The target is a bacterial glyoxylase-like metal-dependent hydrolase of the beta-lactamase superfamily. Its site combines strands near the N-terminus, an adjacent helix and several loops, and offers aromatic side chains, acidic groups and exposed backbone to a 66-residue minibinder. All structures and binding effects described here are predicted by computation, and none has been measured.

Target sequence: MLSRKLPFYEIEDGIYEIDEFDCVSVFVIVGEKRALVVDTGTGIGDLKWIIEEKITDKPYDVVLTHNHGDHTGGAGFFDEVWIHAADMDWTGATAPSVEFRKDYAGIIRRRENKNYDYDVETDIRPWEKAPKLKKMTDGQVFDLGGRRVTAYHCPGHTAGEMVFIDDLTKTLLLGDACNCNLLLGRGFGKNPRDEIRIAREGLERLIAMRGQYERFYNAHHDFRGFGQTLYAEALEDAAGCYGSLLDGTAKFVEVPDSLFLDNPPKVAAEYGKVQVSYIDGRIDEV

Starting binder sequence: SFEEVLELIYYIYKNLTFYMSRKDLKKYSKIVRKAQRNGKVSEEDVEELKEIYEEAMENFKSGKPN

Co-folded model of the target and the binder:
Amino acid sequence: MLSRKLPFYEIEDGIYEIDEFDCVSVFVIVGEKRALVVDTGTGIGDLKWIIEEKITDKPYDVVLTHNHGDHTGGAGFFDEVWIHAADMDWTGATAPSVEFRKDYAGIIRRRENKNYDYDVETDIRPWEKAPKLKKMTDGQVFDLGGRRVTAYHCPGHTAGEMVFIDDLTKTLLLGDACNCNLLLGRGFGKNPRDEIRIAREGLERLIAMRGQYERFYNAHHDFRGFGQTLYAEALEDAAGCYGSLLDGTAKFVEVPDSLFLDNPPKVAAEYGKVQVSYIDGRIDEV
Amino acid sequence: SFEEVLELIYYIYKNLTFYMSRKDLKKYSKIVRKAQRNGKVSEEDVEELKEIYEEAMENFKSGKPN
């Protein structure tokens, strides 16, 4: 039997954050008629049981913020999931192997030096079948009854990164579009400089929309506690970091490689509390 | 002390949320939001938090994650 010991609670009225053992947060937004599940984690334990037995009896849709395996790993619990077309990479970007999911969970457990109440060998299982992928578009509205959640395209971390705004609580869910340790992707623009410009424009759009949200949460706990909001300047710091790369004023620092512990330090551009690095490659060579 | 309240909140979060009823989870969640946003909670909130802890611990000891 899969572990059901995922911590969770209601972080905003009708919004729950489920802690997949510090690997990633899964959010559940509950309306009067339907719910919306944002991401699926690495796929550790019985996520579906938490949603259906502890959070809501209502029908729900499942949306993915992007195609990385720590967000798509539990998608095999569900018949269908929504994702942006730019992240519908059929070569397995949305269907991570059991081996990847075990390795990632192991890295997080060692990095956090915490003994989580799950067993890597029994709580991380292969999918019985792949979900149907449905295309999600910029500006798409999920009407849950008494609240509407709108998806917005915010490329940068991946080509198809989506963020979500709940109108009832004025809550923005960022996925990985902004973190203190912000990993910039590749391949969604004409060249690296164009990609940085595109990522900056996505964040500037969110900053311009400040009237639509009061608080925002990223998918990882790298500079916030569980259930705590991300700090107020985070979007401006991230956009400022991208801006400094574009205007040639970036301050470069070395940072630990938190995912590949034996790797040498990475190079990041630093602005405020945000550090931007590439997922692969060097940000100071752009 | 408020530090002891935060320690209890964190212990419940890590170990007991999946043993709580939906009703107690809502009460717990409101107390946590007060603590995080105001930097304090009332004596009534502390007593409610202790009751939630005791009920969740009873379910934990019995192996009933509801």
């Amino acid at each position: 039997m899969l572990s059901r010991k995922l911590p969770f609670y209601e972080i905003e009225d009708g919004i729950y954050e489920i802690d997949e053992f510090d690997c990633v947060s899964v959010f559940v937004i509950v309306g009067e008629k339907r719910a919306l599940v944002v991401d699926t984690g690495t796929g550790i334990g019985d996520l579906k049981w938490i949603i259906e037995e502890k959070i809501t009896d209502k029908p729900y849709d499942v949306v993915l913020t992007h195609n990385h395996g720590d967000h798509t790993g539990g998608a095999g619990f569900f018949d269908e999931v929504w994702i942006h077309a730019a992240d519908m990479d059929w070569t397995g970007a949305t269907a991570p192997s059991v081996e990847f999911r075990k390795d990632y969970a192991g890295i997080i457990r060692r990095r956090e030096n915490k003994n989580y109440d799950y067993d890597v060998e029994t709580d991380i299982r292969p999918w019985e079948k792949a979900p149907k992928l449905k295309k999600m578009t910029d500006g798409q509205v999920f009407d849950l009854g008494g609240r509407r959640v709108t998806a917005y395209h915010c490329p940068g971390h991946t080509a198809g990164e989506m963020v979500f705004i709940d109108d009832l609580t004025k809550t923005l869910l960022l996925g990985d579009a902004c973190n203190c340790n912000l990993l910039l992707g590749r391949g969604f623009g004409k060249n690296p400089r164009d990609e940085i410009r595109i990522a900056r424009e996505g964040l500037e759009r969110l900053i311009a929309m400040r009237g639509q949200y009061e608080r925002f949460y990223n998918a990882h706990h790298d500079f916030r506690g569980f259930g705590q909001t991300l700090y107020a300047e985070a979007l401006e710091d991230a956009a400022g970091c991208y801006g400094s790369l574009l205007d040639g004023t970036a301050k470069f620092v070395e940072v630990p490689d938190s995912l590949f512990l034996d790797n040498p330090p990475k190079v990041a551009a630093e602005y405020g509390k945000v550090q931007v690095s590439y997922i692969d490659g060097r940000i100071d060579e752009v | 002390s408020f530090e002891e309240v935060l320690e209890l909140i964190y212990y419940i979060y890590k170990n007991l949320t999946f043993y709580m009823s939906r009703k107690d989870l809502k009460k717990y969640s409101k107390i946590v939001r007060k603590a995080q946003r105001n930097g304090k909670v009332s004596e009534e909130d502390v007593e409610e938090l202790k009751e939630i802890y005791e009920e969740a611990m009873e379910n934990f000891k019995s192996g009933k994650p509801n």

The binder's first helix lies against target P7, F8, Y9 and F226, while its second runs along target F8 to D13. Each candidate carries two replacements in the binder and is compared with the parent, the best design up to that point.

The first candidate changes M to L at position 20 and Q to Y at position 36. M20, in a loop, hydrogen-bonds through its backbone to target K54, and Q36, in the second helix, bonds to target Y9. Under these replacements, the interface is predicted to become stronger, and both are carried forward. L20 keeps the backbone bond, while Y36 gives up the polar contact to rest against target F226 and G227. Binder F18 also gains a backbone bond to target K54, and binder Y13 stops packing against target D19. Covering a nonpolar patch with a ring may help, though neither replacement is tested alone.

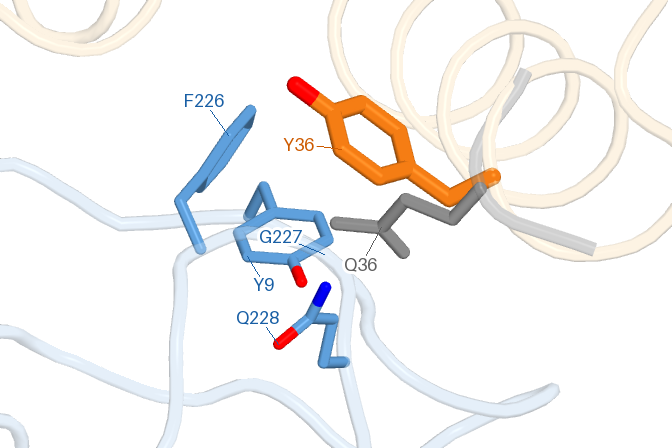
Q to Y at position 36 beside target Y9, F226, G227 and Q228, with the old side chain gray, the new one orange and the target's residues blue. Throughout, dashed lines are the polar contacts of just the one model drawn; the description keeps to bonds found in a majority of the models.

The next candidate changes Y to F at position 19 and R to E at position 22. Y19 only grazes target K5. R22, early in the second helix, bonds to the backbone of target E52 and E53, leans on K54 and T56, and forms a salt bridge with D57. The modelled interface is plausibly far less stable. Neither new residue holds a steady contact. Glutamate cannot donate arginine's hydrogen bonds and brings negative charge to an acidic patch, which probably accounts for much of the loss.

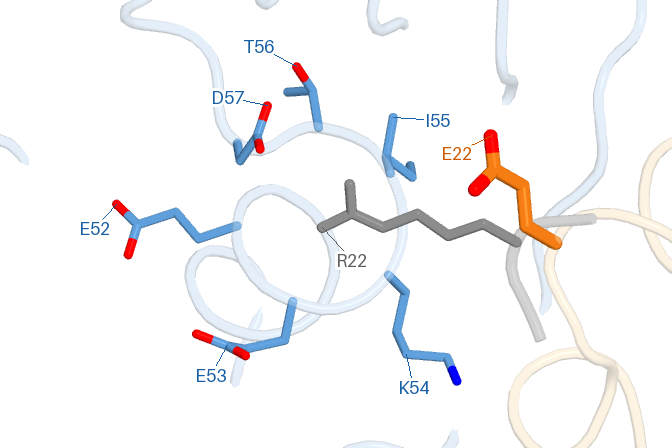
R to E at position 22, with target E52 through D57.

Another candidate pairs R to D at position 22 with Y to Q at position 36, removing the arginine that reaches target D57 and the ring on target F226. Against the parent, it likely loses heavily on predicted binding. It cannot be placed reliably on the target, so its contacts are unknown. Charge repulsion and lost aromatic packing could both contribute.

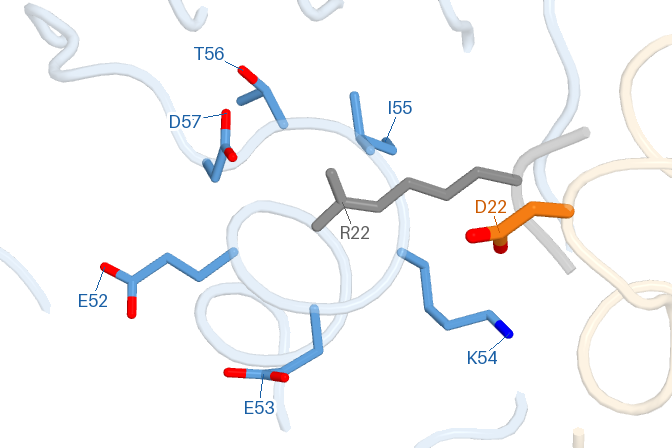
R to D at position 22, beside target E52 through D57.

R to S at position 22 and Y to G at position 36 alter the same two contacts, with target D57 and F226. Here the interface is predicted to become weaker. S22 has no lasting partner, G36 makes only a backbone bond to target Q228, and binder L20 loses its bond to target K54. Both new residues seem too small to cover the surfaces their predecessors reach.

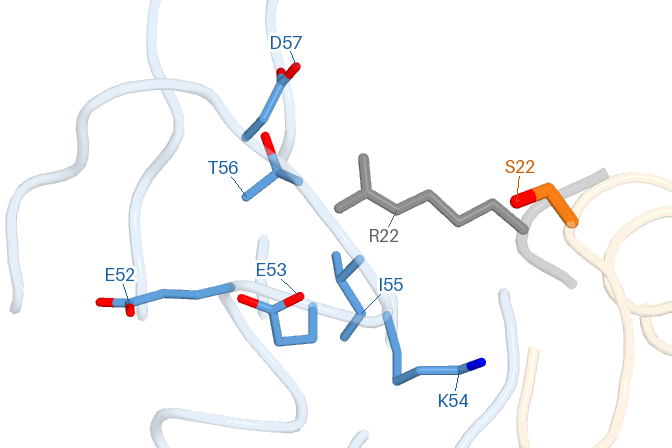
R to S at position 22, near target E52 through D57.

Y to E at position 19 comes with S to N at position 29. Y19 brushes target K5, whereas S29 sits against target E10 and bonds to its backbone. The computed interface is plausibly much less stable, and no dependable bound arrangement emerges. Asparagine may be too large for serine's close approach to the strand, although the added glutamate could also matter.

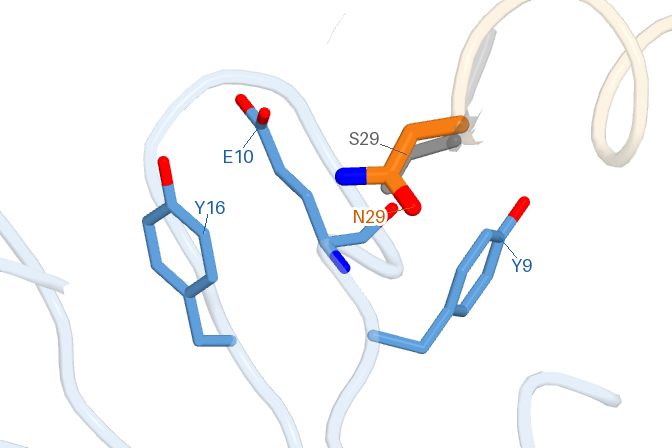
S to N at position 29, with target Y9, E10 and Y16.

The following candidate changes T to Y at position 17 and R to W at position 37. T17 touches target F8 and bonds to its backbone. R37 pairs with target E12, bonds to Y217 and the backbone of I11, and lies against the like-charged R215. On predicted binding, this candidate likely loses to the parent by a wide margin. Its placement is uncertain, but either large ring might crowd a site where a polar side chain fits closely.

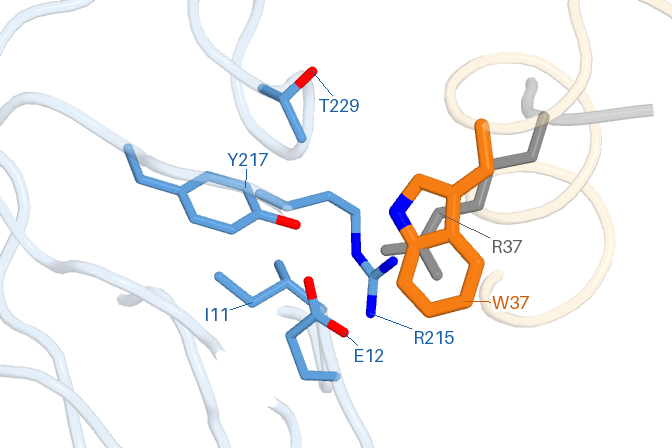
R to W at position 37, among target I11, E12, R215, Y217 and T229.

L to M at position 25 is combined with N to K at position 66. L25, in the second helix, contacts target F8, Y9 and Y16, and the terminal N66 skims target M1 and R4. With this pair, the interface is expected to become stronger, and the candidate becomes the parent. M25 retains target F8 and Y9 but leaves Y16, and K66 has no steady partner. Flexible methionine may settle better against the rings, but the contacts do not explain the gain.

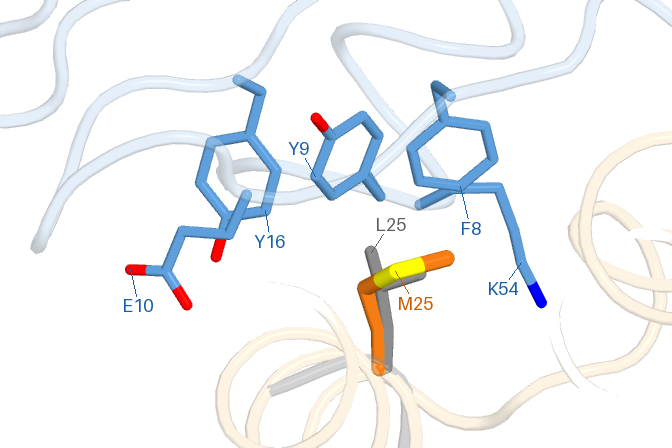
L to M at position 25, with target F8, Y9, E10, Y16 and K54.

Next come R to P at position 22 and R to K at position 33. R22 spans target E52 through D57, while R33 bonds to the backbone of target E10, touches E12 and pairs with D13. The predicted interface is plausibly less stable. P22 makes no persistent contact, and K33 keeps only the salt bridge. Lysine preserves the charge but apparently cannot reproduce the several contacts of arginine's broad guanidinium group.

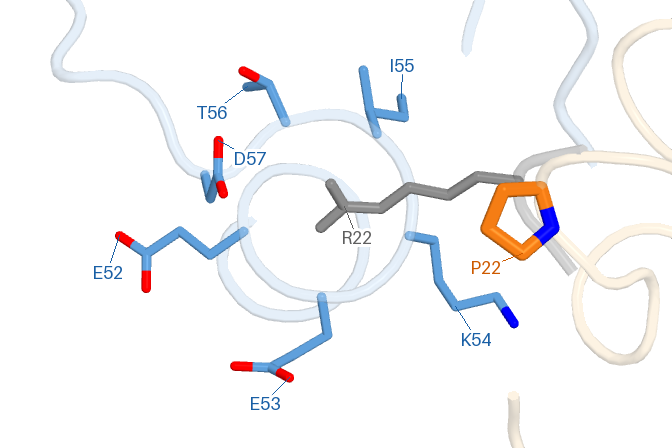
R to P at position 22, alongside target E52 through D57.

A further candidate changes L to M at position 20 and R to K at position 22, the first bonded through its backbone to target K54 and the second engaging E52 through D57. Against the parent, it likely loses on computed binding. M20 keeps the bond, but K22 merely rests on target K54, and binder F18 lets go of target R4, W49 and K54 while gaining L6. Positive charge alone thus seems insufficient at position 22.

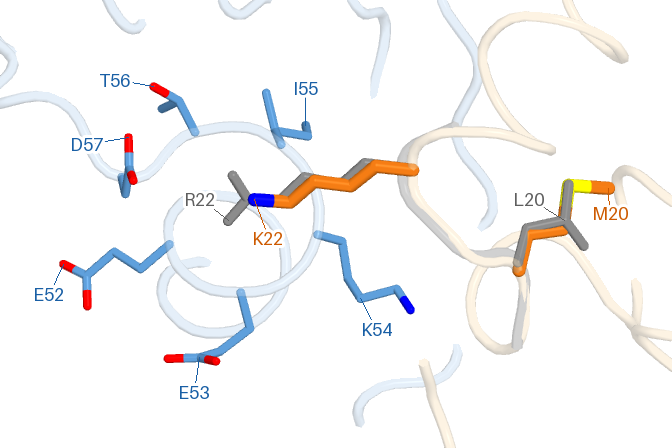
R to K at position 22 and L to M at position 20, with target E52 through D57.

R to Y at position 33 accompanies Y to W at position 36. R33 engages target E10, E12 and D13, and Y36 covers target F226 and G227. Under these replacements, the interface is predicted to become much weaker, with no trustworthy bound structure. Tyrosine cannot form the salt bridge, and tryptophan may be too bulky for its site.

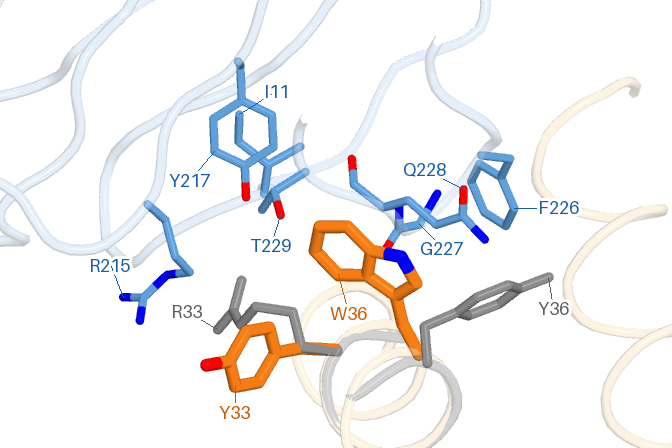
Y to W at position 36 and R to Y at position 33, laid onto the earlier design's pose near target I11, R215, Y217 and F226 through T229.

The next pair is F to V at position 18 and K to P at position 66. F18, late in the first helix, touches target R4 and W49 and bonds through its backbone to K54, while K66 has no regular partner. The modelled interface is plausibly more stable, and both replacements pass into the parent. V18 keeps the bond and nestles against target W49 and K54, and P66 adds its own backbone bond to K54. A compact side chain and a stiffer tail may together fit this helix better.

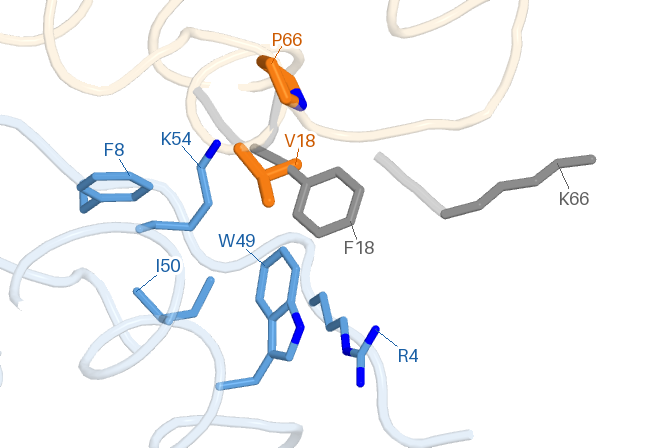
F to V at position 18 and K to P at position 66, with target R4, F8, W49, I50 and K54.

S to P at position 29 is tried with P to R at position 65. S29 bonds to the backbone of target E10, and P65, in the tail, lies on target W49. Against the parent, the candidate likely loses badly on predicted binding, and its position on the target is unresolved. Proline may distort the second helix as well as removing a hydroxyl, while arginine may suit the tryptophan less well than a compact ring.

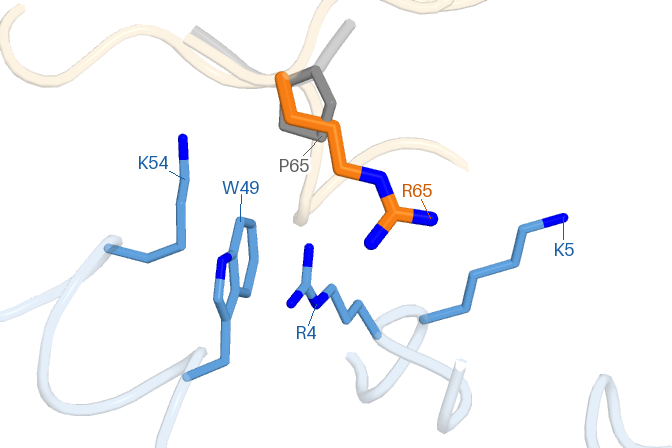
P to R at position 65, laid onto the earlier design's pose beside target R4, K5, W49 and K54.

R to L at position 22 and R to E at position 33 replace the partners of target D57 and D13, respectively. The interface is expected to become far weaker, and no credible complex is obtained. Leucine offers no polar group and glutamate faces an acidic stretch, so both salt bridges are presumably forfeited.

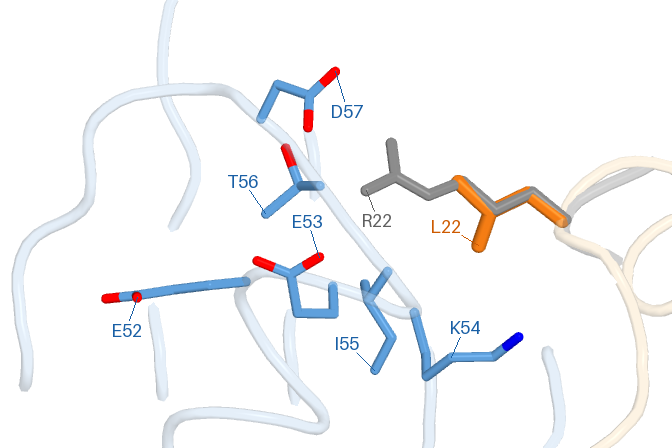
R to L at position 22, laid onto the earlier design's pose with target E52 through D57.

Another candidate changes K to R at position 26 and Y to E at position 28. K26 pairs with target E10 and bonds to Y16, while Y28 rests against target Y9. The predicted interface is plausibly much less stable, with the binder's placement left in doubt. Exchanging a ring for a carboxylate is the more drastic change and the likelier cause, though arginine may also fit poorly.

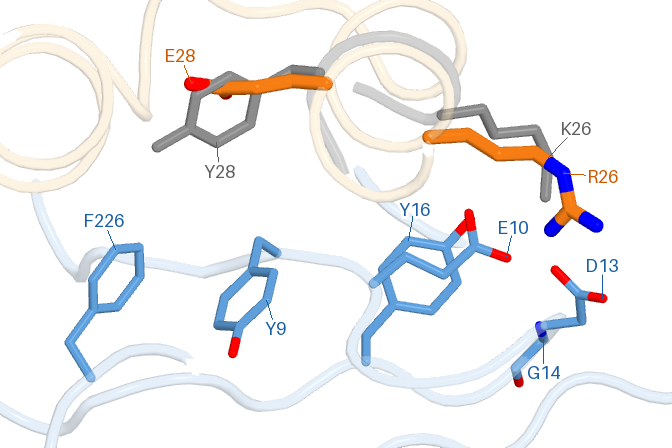
K to R at position 26 and Y to E at position 28, laid onto the earlier design's pose near target Y9, E10, D13, G14, Y16 and F226.

R to Q at position 22 and Y to R at position 28 alter the residues that meet target D57 and Y9. This candidate likely falls far behind the parent on computed binding, and its contacts cannot be assigned reliably. Glutamine lacks arginine's charge and reach, and position 28 again loses its ring, so either could be responsible.

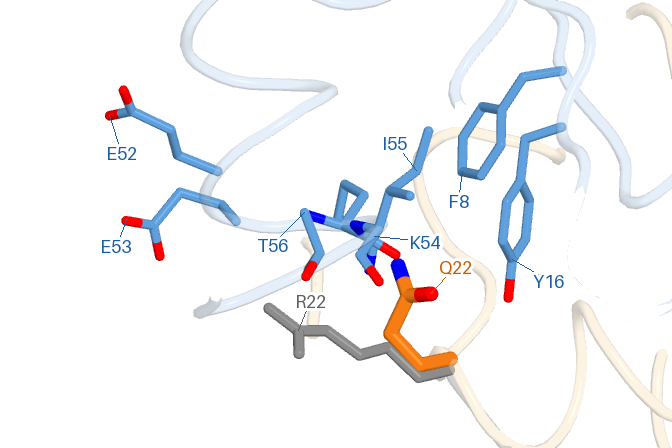
R to Q at position 22, laid onto the earlier design's pose with target F8, Y16 and E52 through T56.

V to Q at position 18 is paired with R to Y at position 37. V18 touches target W49 and K54, and R37 engages target I11, E12, R215 and Y217. The interface is predicted to be neither appreciably stronger nor weaker, so the parent stays. Q18 keeps target W49 and the backbone bond to K54, and adds a bond to the backbone of R4. Y37 retains the bonds to target I11 and Y217 but sheds both the salt bridge and the like-charge contact, changes that may offset each other.

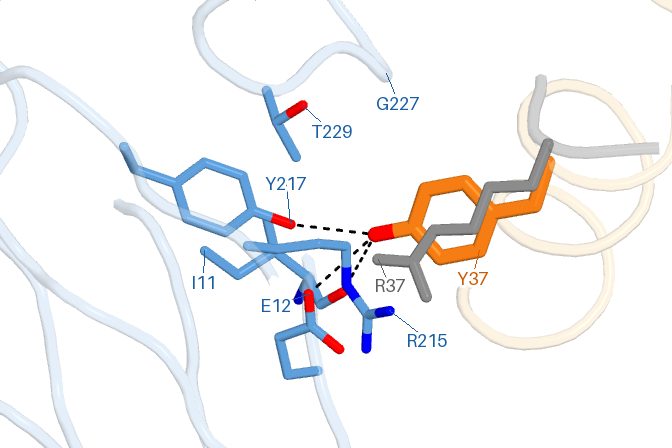
R to Y at position 37, with target I11, E12, R215, Y217, G227 and T229.

R to N at position 22 and R to Y at position 33 remove arginines that bond to the target's backbone and pair with its D57 and D13. The modelled interface is plausibly far less stable, and no convincing bound arrangement is found. Neither neutral residue can form a salt bridge, which may leave the second helix poorly anchored.

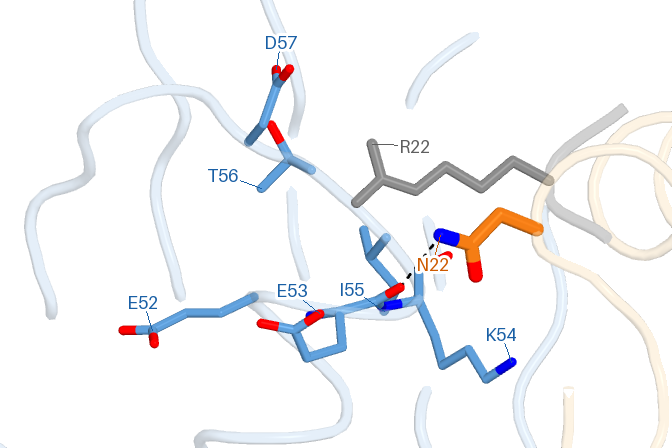
R to N at position 22, next to target E52 through D57.

The best design overall carries V18, L20, M25, Y36 and P66. Its interface is modelled with confidence, and its predicted binding is far better than that of the starting design.

Final binder sequence: SFEEVLELIYYIYKNLTVYLSRKDMKKYSKIVRKAYRNGKVSEEDVEELKEIYEEAMENFKSGKPP

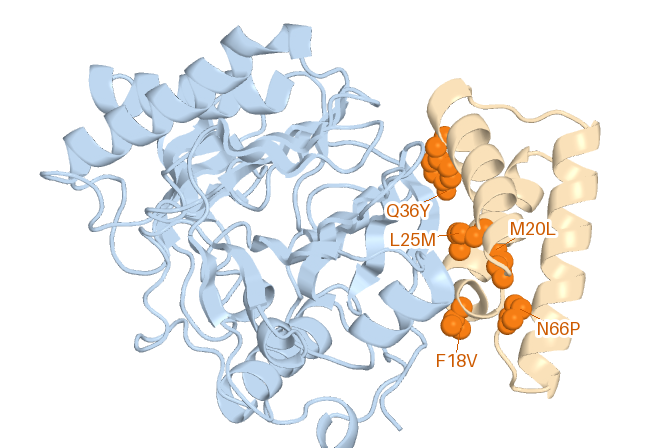
The whole final complex, with the target pale blue, the binder pale orange and the side chains that differ from the start shown as orange spheres.

The predictions favor a binder that meets this target's acidic groups and exposed backbone with arginine at positions 22 and 33. Every candidate replacing either fares worse, even with lysine, although each also carries a second replacement. Small hydroxyl-bearing residues, T17 and S29, bond to the backbone of target F8 and E10, and K26 pairs with E10. Position 37 appears more tolerant, since tyrosine can preserve its hydrogen bonds.

Over target F8, Y9 and F226, the models favor aromatic or nonpolar side chains, supplied by binder Y13, M25, Y28, V32 and Y36. Around target W49 and K54, they favor compact residues at positions 18, 65 and 66, with backbone bonds from 18, 20 and 66, though glutamine also seems acceptable at 18. On this paired evidence, the changes to avoid are acidic residues at 22 or 33, charged residues at 28 or 65, asparagine or proline at 29, and bulkier rings at 17, 36 or, in the case of tryptophan, 37.